# Minibinder design review: a DUF7674 domain-containing protein

The binder covers a mixed surface on its target, a DUF7674 domain-containing protein from Pirellulaceae. The target's helices present a hydrophobic patch bordered by acidic side chains, and a proline-containing loop near the C-terminus extends the site. All structures and binding effects described here are computed predictions, not measurements.

Target sequence: MTFRTAFLDWARDAFPELEVEFLGASAENRLYSAFLAFRNHTQVAIDNQDSRRVEELFGMADRVLVCSYPEMRSLFHVVYVEDLKFHDERTKRSWALKLLSPSLRLERERSLPGLPCDET

Starting binder sequence: MSEEERERILREVVRAWREVRGGSKRARGRALLKAGYYIIYNGVTKEQVREYFRRVFPELYRHSIAFARRRARESPLFRRWLA

Predicted starting complex, target first:
Amino acid sequence: MTFRTAFLDWARDAFPELEVEFLGASAENRLYSAFLAFRNHTQVAIDNQDSRRVEELFGMADRVLVCSYPEMRSLFHVVYVEDLKFHDERTKRSWALKLLSPSLRLERERSLPGLPCDET
Amino acid sequence: MSEEERERILREVVRAWREVRGGSKRARGRALLKAGYYIIYNGVTKEQVREYFRRVFPELYRHSIAFARRRARESPLFRRWLA
Repeated sequence: MTFRTAFLDWARDAFPELEVEFLGASAENRLYSAFLAFRNHTQVAIDNQDSRRVEELFGMADRVLVCSYPEMRSLFHVVYVEDLKFHDERTKRSWALKLLSPSLRLERERSLPGLPCDET
Repeated sequence: MSEEERERILREVVRAWREVRGGSKRARGRALLKAGYYIIYNGVTKEQVREYFRRVFPELYRHSIAFARRRARESPLFRRWLA
């Protein structure tokens, strides 16, 4: 069993909306939808101050970073890692920054291959 | 996918680009990658992008195609999309 298949199985169980979204979808479309659901659920946990849930979700996010093939990791970067919000004037989200794994911290700083950006 | 949904997707990409256009090279590059995945995974073809962007935002069309060609050097996904 590939890691992509294992992740999709996990996500289908973890995020109920995916049952419907996976119907009729290709394997690649399922991966995109799963990462989006993963990000959304992580963001809700951050917004709800649910530290235990955030630690759990960041644990899986770390596994994705370590185990994904290059295109899967690239997709994860822009759908999940880049889009997580840690600052909001009305909702204090910064507490979740302290729960990032070392791999997630490095990924937030990483330059992606094929981008023209070298520096901000 | 309906034409209405396709147009909504492309409008959203244009809106997102306008928000980062004055920003850093890193921010613009990441926006192009994100838009590329969004377009490809929603089933929008290169020709549909050309039709919409050339009329609405020609600069973005140029950047999108240039970016997709560079990405295709190492990404089968973008290579297939450009084919």

At the start, the binder's second helix lays L33, Y37 and Y41 across the patch formed by target Y32, L75 and V78. Around it, binder K34, R71 and R80 form salt bridges with target D83, E71 and E28, respectively. Each design makes substitutions in the current lead, the best binder so far, and is compared with it.

## 1. F57D

With F57D, predicted affinity is much higher. Neither side chain at this binder loop position touches the target consistently, and binder L33 loses contact with target L112, so the contacts do not explain the gain. This design becomes the current lead.

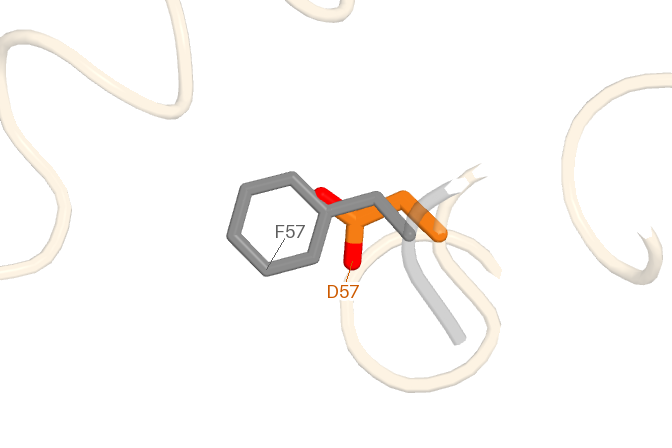
F57D, with the old side chain gray and the new one orange; target residues, blue in close-ups, are too distant to appear here. Here and below, any dashes link polar atoms that lie close in one sampled model; the text goes by what most predictions agree on, which may be fewer bonds.

## 2. Y41N

Y41N sharply lowers predicted affinity. The tyrosine, on helix 2, rests against target E28, N29, Y32 and L75, whereas the asparagine variant cannot be placed reliably. A small amide probably cannot cover the surface that the ring does.

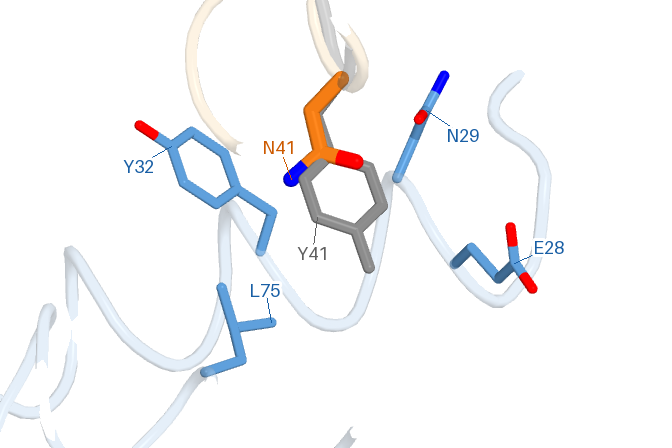
Y41N overlaid on the earlier design's pose, with target E28, N29, Y32 and L75.

## 3. H63F

H63F leaves predicted affinity about the same and is not kept. Neither residue at this helix 4 position engages the target steadily. Binder K34 loses its contact with target V78, at no evident cost.

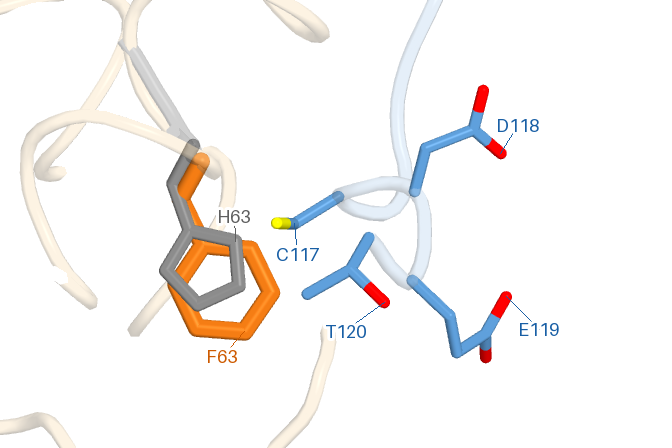
H63F with target C117, D118, E119 and T120.

## 4. L33I+K34H

Predicted affinity is much lower for L33I+K34H. In the current lead's helix 2, L33 meets target V78 and L115, while K34 lies against target V78 and pairs with D83. The variant has no dependable binding mode. Losing the salt bridge to a short, mostly neutral histidine is a plausible cause, but the isoleucine's effect cannot be separated.

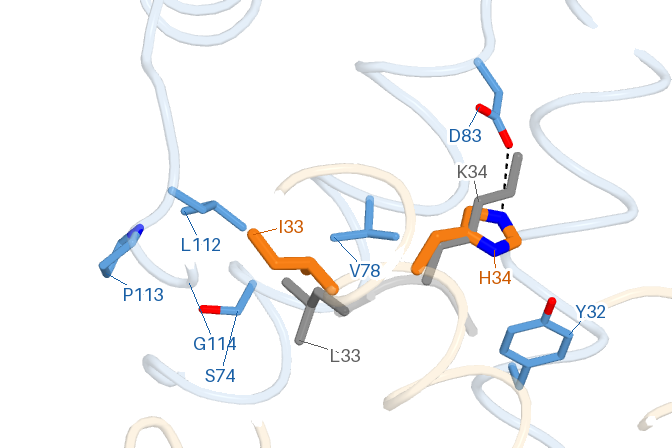
L33I+K34H with target residues including V78, D83 and L112.

## 5. R28Y

R28Y gives a far lower predicted affinity. Binder R28 reaches from helix 2 to C117 in the target's loop; with tyrosine there, the binder's placement becomes uncertain. The loss of positive charge or the rigid ring may be responsible.

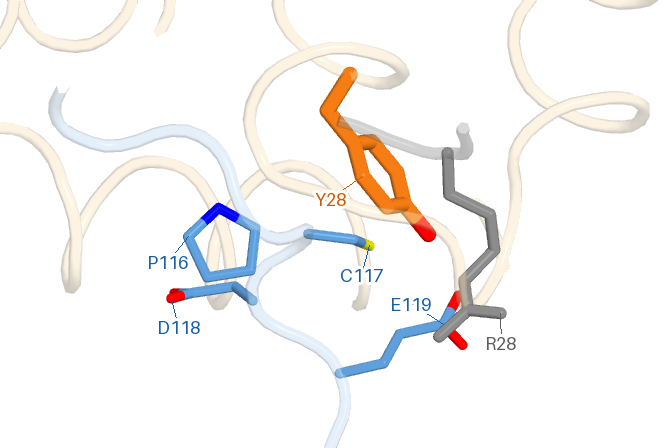
R28Y overlaid on the earlier design's pose, with target P116, C117, D118 and E119.

## 6. R28N

For R28N, predicted affinity is also far lower. The arginine that touches target C117 is gone, and no convincing complex emerges. Since a small amide fares as poorly as a ring, lost charge or reach is a likelier cause than added bulk.

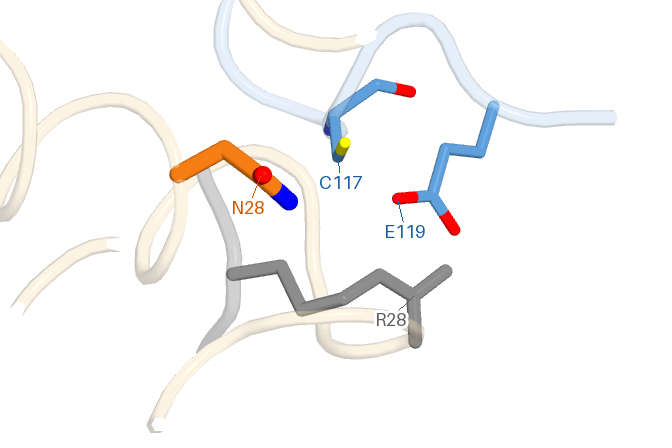
R28N overlaid on the earlier design's pose, with target C117 and E119.

## 7. Y38R

Y38R raises predicted affinity and joins F57D in the current lead. Like the tyrosine before it, this helix 2 arginine leans on target Y32. Binder N42 gains a hydrogen bond to target N29, while binder R30 loses its packing against target E82. A cation may suit the aromatic ring and its acidic surroundings.

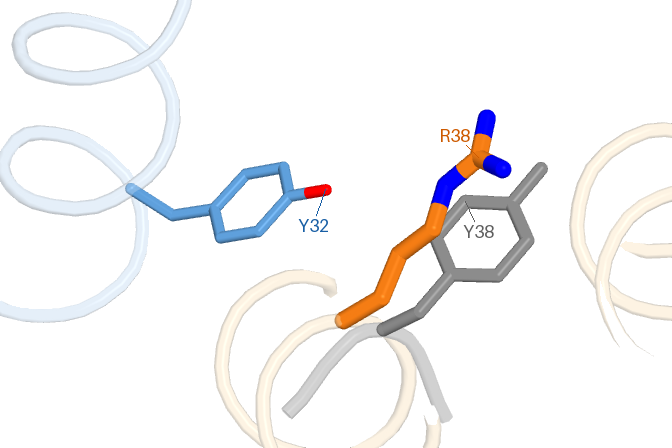
Y38R beside target Y32.

## 8. R38W

With R38W, predicted affinity is lower, so arginine stays. Tryptophan still contacts target Y32, which suggests that charge or flexibility is worth more here than aromatic surface.

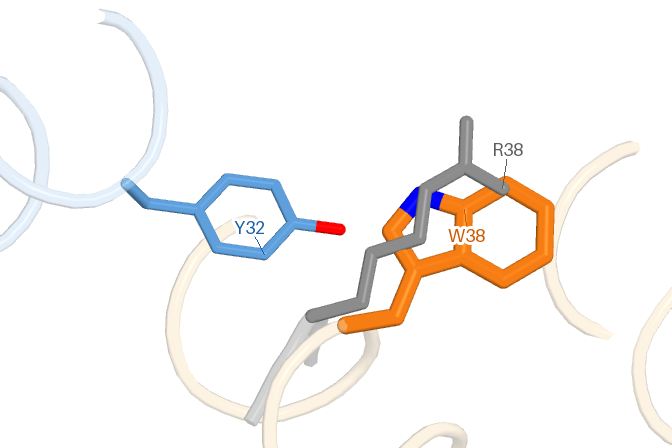
R38W beside target Y32.

## 9. W17K+R30H

W17K+R30H lowers predicted affinity greatly, leaving the bound arrangement unresolved. Binder R30, on helix 2, forms a salt bridge with target E82, hydrogen-bonds to target H77 and the R110 backbone, and touches target L112. Histidine is probably too short to maintain that network. Binder W17, on helix 1, has no lasting target contact but may support the fold, so either substitution could be responsible.

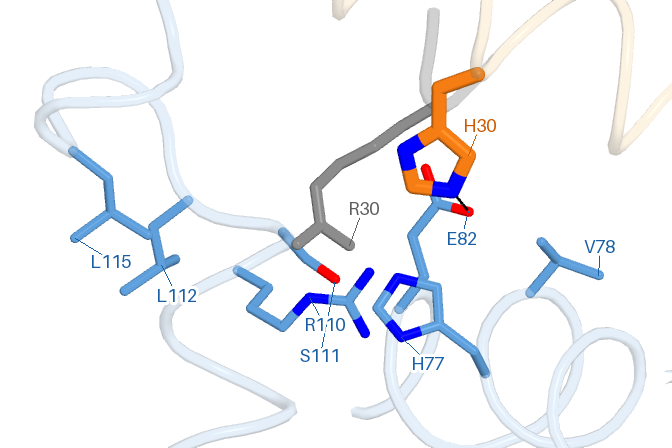
R30H with target residues including H77, E82, R110 and L112.

## 10. R28K+Y41F

Predicted affinity is higher with R28K+Y41F, and both substitutions enter the current lead. Binder position 28 now lacks a steady target contact with either side chain, and stays positive. Binder F41 keeps the tyrosine's contacts with target E28, Y32 and L75, and lies against target N29 in place of a backbone hydrogen bond.

Elsewhere, binder R38 and L77 lose their packing with target Y32 and E71, respectively, and binder N42 loses its hydrogen bond to target N29. The tyrosine hydroxyl appears dispensable, but neither substitution can be credited alone.

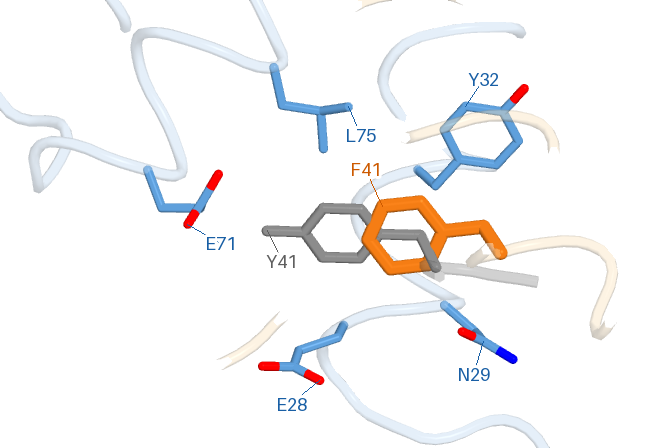
Y41F with target E28, N29, Y32, E71 and L75.

## 11. F41L

F41L lowers predicted affinity. Leucine still meets target E28, Y32 and L75, and a backbone hydrogen bond replaces the packing with N29. Binder R26, R38 and R71 even gain contacts with target D118, Y32 and the P113 backbone, respectively. A flat ring seems to fit this site better than a branched chain, despite those additions.

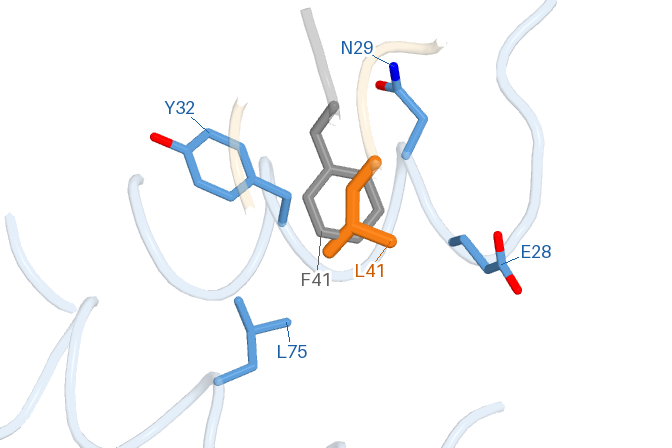
F41L with target E28, N29, Y32 and L75.

## 12. Y37F

Y37F makes predicted affinity much lower. Binder Y37, on helix 2, sits against target E71, S74, L75 and V78 and hydrogen-bonds to E71. Removing only its hydroxyl leaves no reliable binding mode, suggesting that this bond anchors the ring.

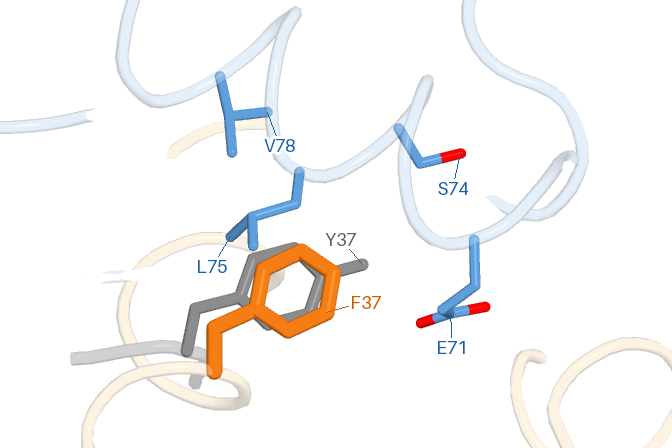
Y37F with target E71, S74, L75 and V78.

## 13. F41Q

Predicted affinity falls steeply with F41Q. Phenylalanine covers target E28, N29, Y32 and L75, while the glutamine variant finds no well-defined position. As with asparagine, a polar amide appears ill suited to this partly hydrophobic site.

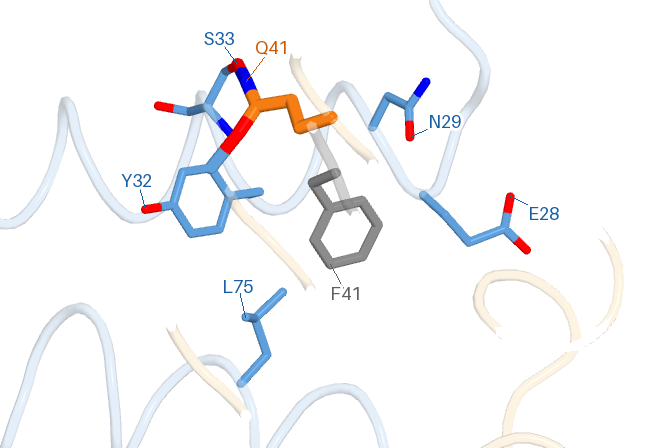
F41Q with target E28, N29, Y32, S33 and L75.

## 14. K34W

The K34W design has a much lower predicted affinity. Lysine lays its hydrocarbon stem against target V78 and pairs its charge with target D83. Tryptophan only grazes V78 and cannot form the salt bridge, which points to a need for a long, positive side chain.

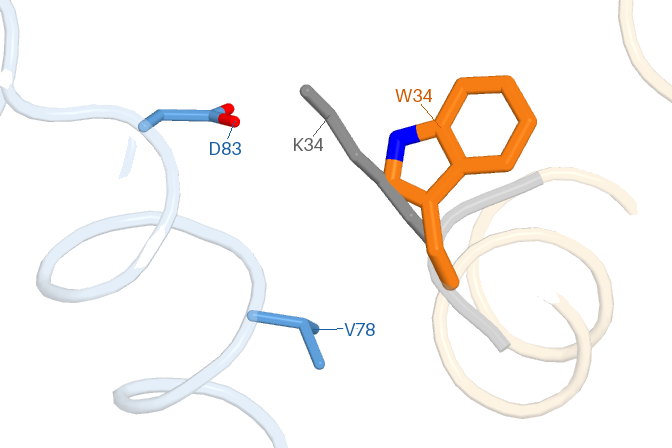
K34W with target V78 and D83.

## 15. Y37L

With Y37L, predicted affinity is far lower, and the binder's position is uncertain. Leucine lacks both the hydroxyl that bonds to target E71 and the ring that covers target S74, L75 and V78. Together with Y37F, this implies that hydrophobicity alone is insufficient here.

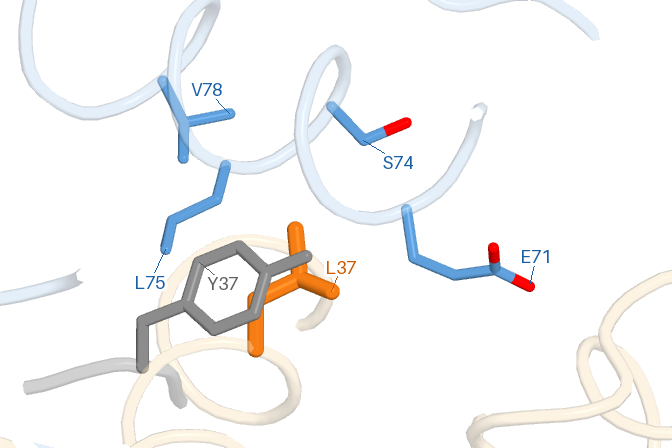
Y37L with target E71, S74, L75 and V78.

## 16. L10F+E74R

L10F+E74R brings a large drop in predicted affinity. Binder position 10, on helix 1, has no persistent target contact before or after. On helix 4, binder E74 merely brushes target G114, and its replacement holds no steady contact. These contacts do not account for the drop; a disturbed binder fold is one possibility.

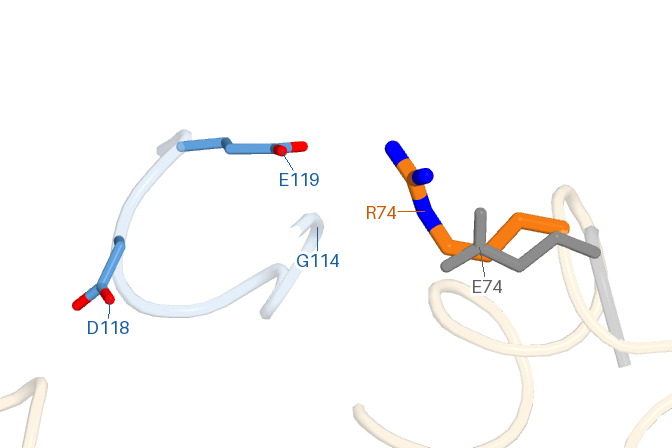
E74R with target G114, D118 and E119.

## 17. R38N+F41Y

R38N+F41Y has lower predicted affinity and is not kept. Binder N38 rests on and hydrogen-bonds to target Y32, which the arginine only skims. Binder Y41 retains contact with target E28, Y32 and L75 but not N29. Binder R71 gains a hydrogen bond to the target's P113 backbone, and binder L77 meets target E71. The lost charge or the restored hydroxyl may outweigh these added contacts.

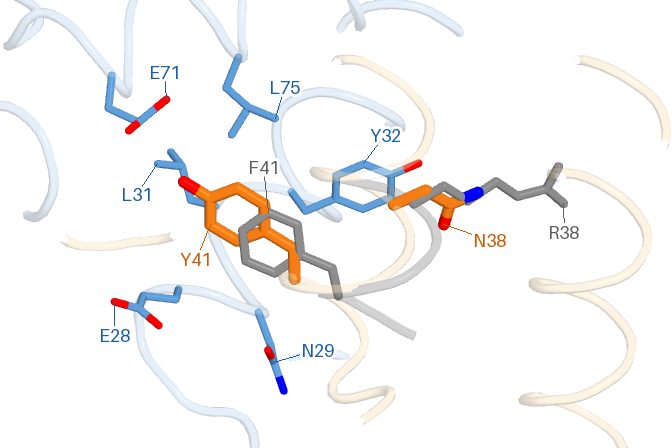
R38N+F41Y with target residues including E28, N29, Y32 and L75.

## The final design and what the target favors

The best design is F57D+Y38R+R28K+Y41F, with a confidently modelled interface and much higher predicted affinity than the start.

Final binder sequence: MSEEERERILREVVRAWREVRGGSKRAKGRALLKAGYRIIFNGVTKEQVREYFRRVDPELYRHSIAFARRRARESPLFRRWLA

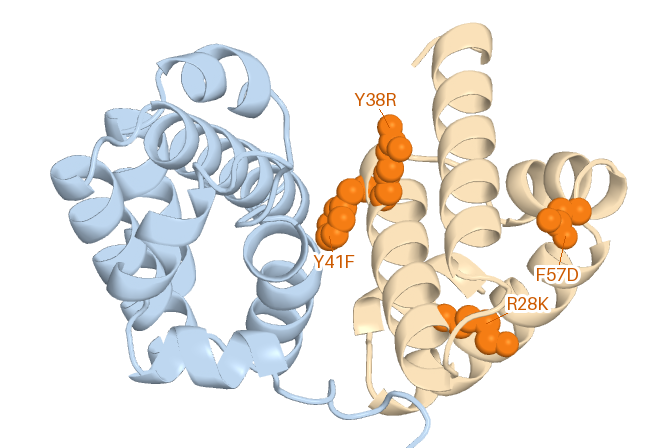
The final complex, with the target pale blue, the binder pale orange and side chains that differ from the start as orange spheres.

The predictions favor an interface carried by binder helix 2. Position 37 needs tyrosine, apparently to bond with target E71 while covering L75 and V78. Binder position 41 prefers an aromatic ring against target Y32 and L75, with phenylalanine in the best design. Binder K34 spans target V78 and D83. Binder R30 and L33 are worth retaining, although each is changed only alongside another substitution.

Positive side chains are also favored at binder positions 28 and 38, despite their sparse contacts. Binder F67, R71, S75 and R80 support the interface at target L115, E71, S74 and E28, but are never varied. Binder D57 is favored for reasons the contacts do not reveal.

The predictions argue against removing the hydroxyl at binder position 37, placing amides or leucine at 41, and neutralizing 28, 34 or 38. Extra contacts alone are a poor guide to higher predicted affinity on this surface.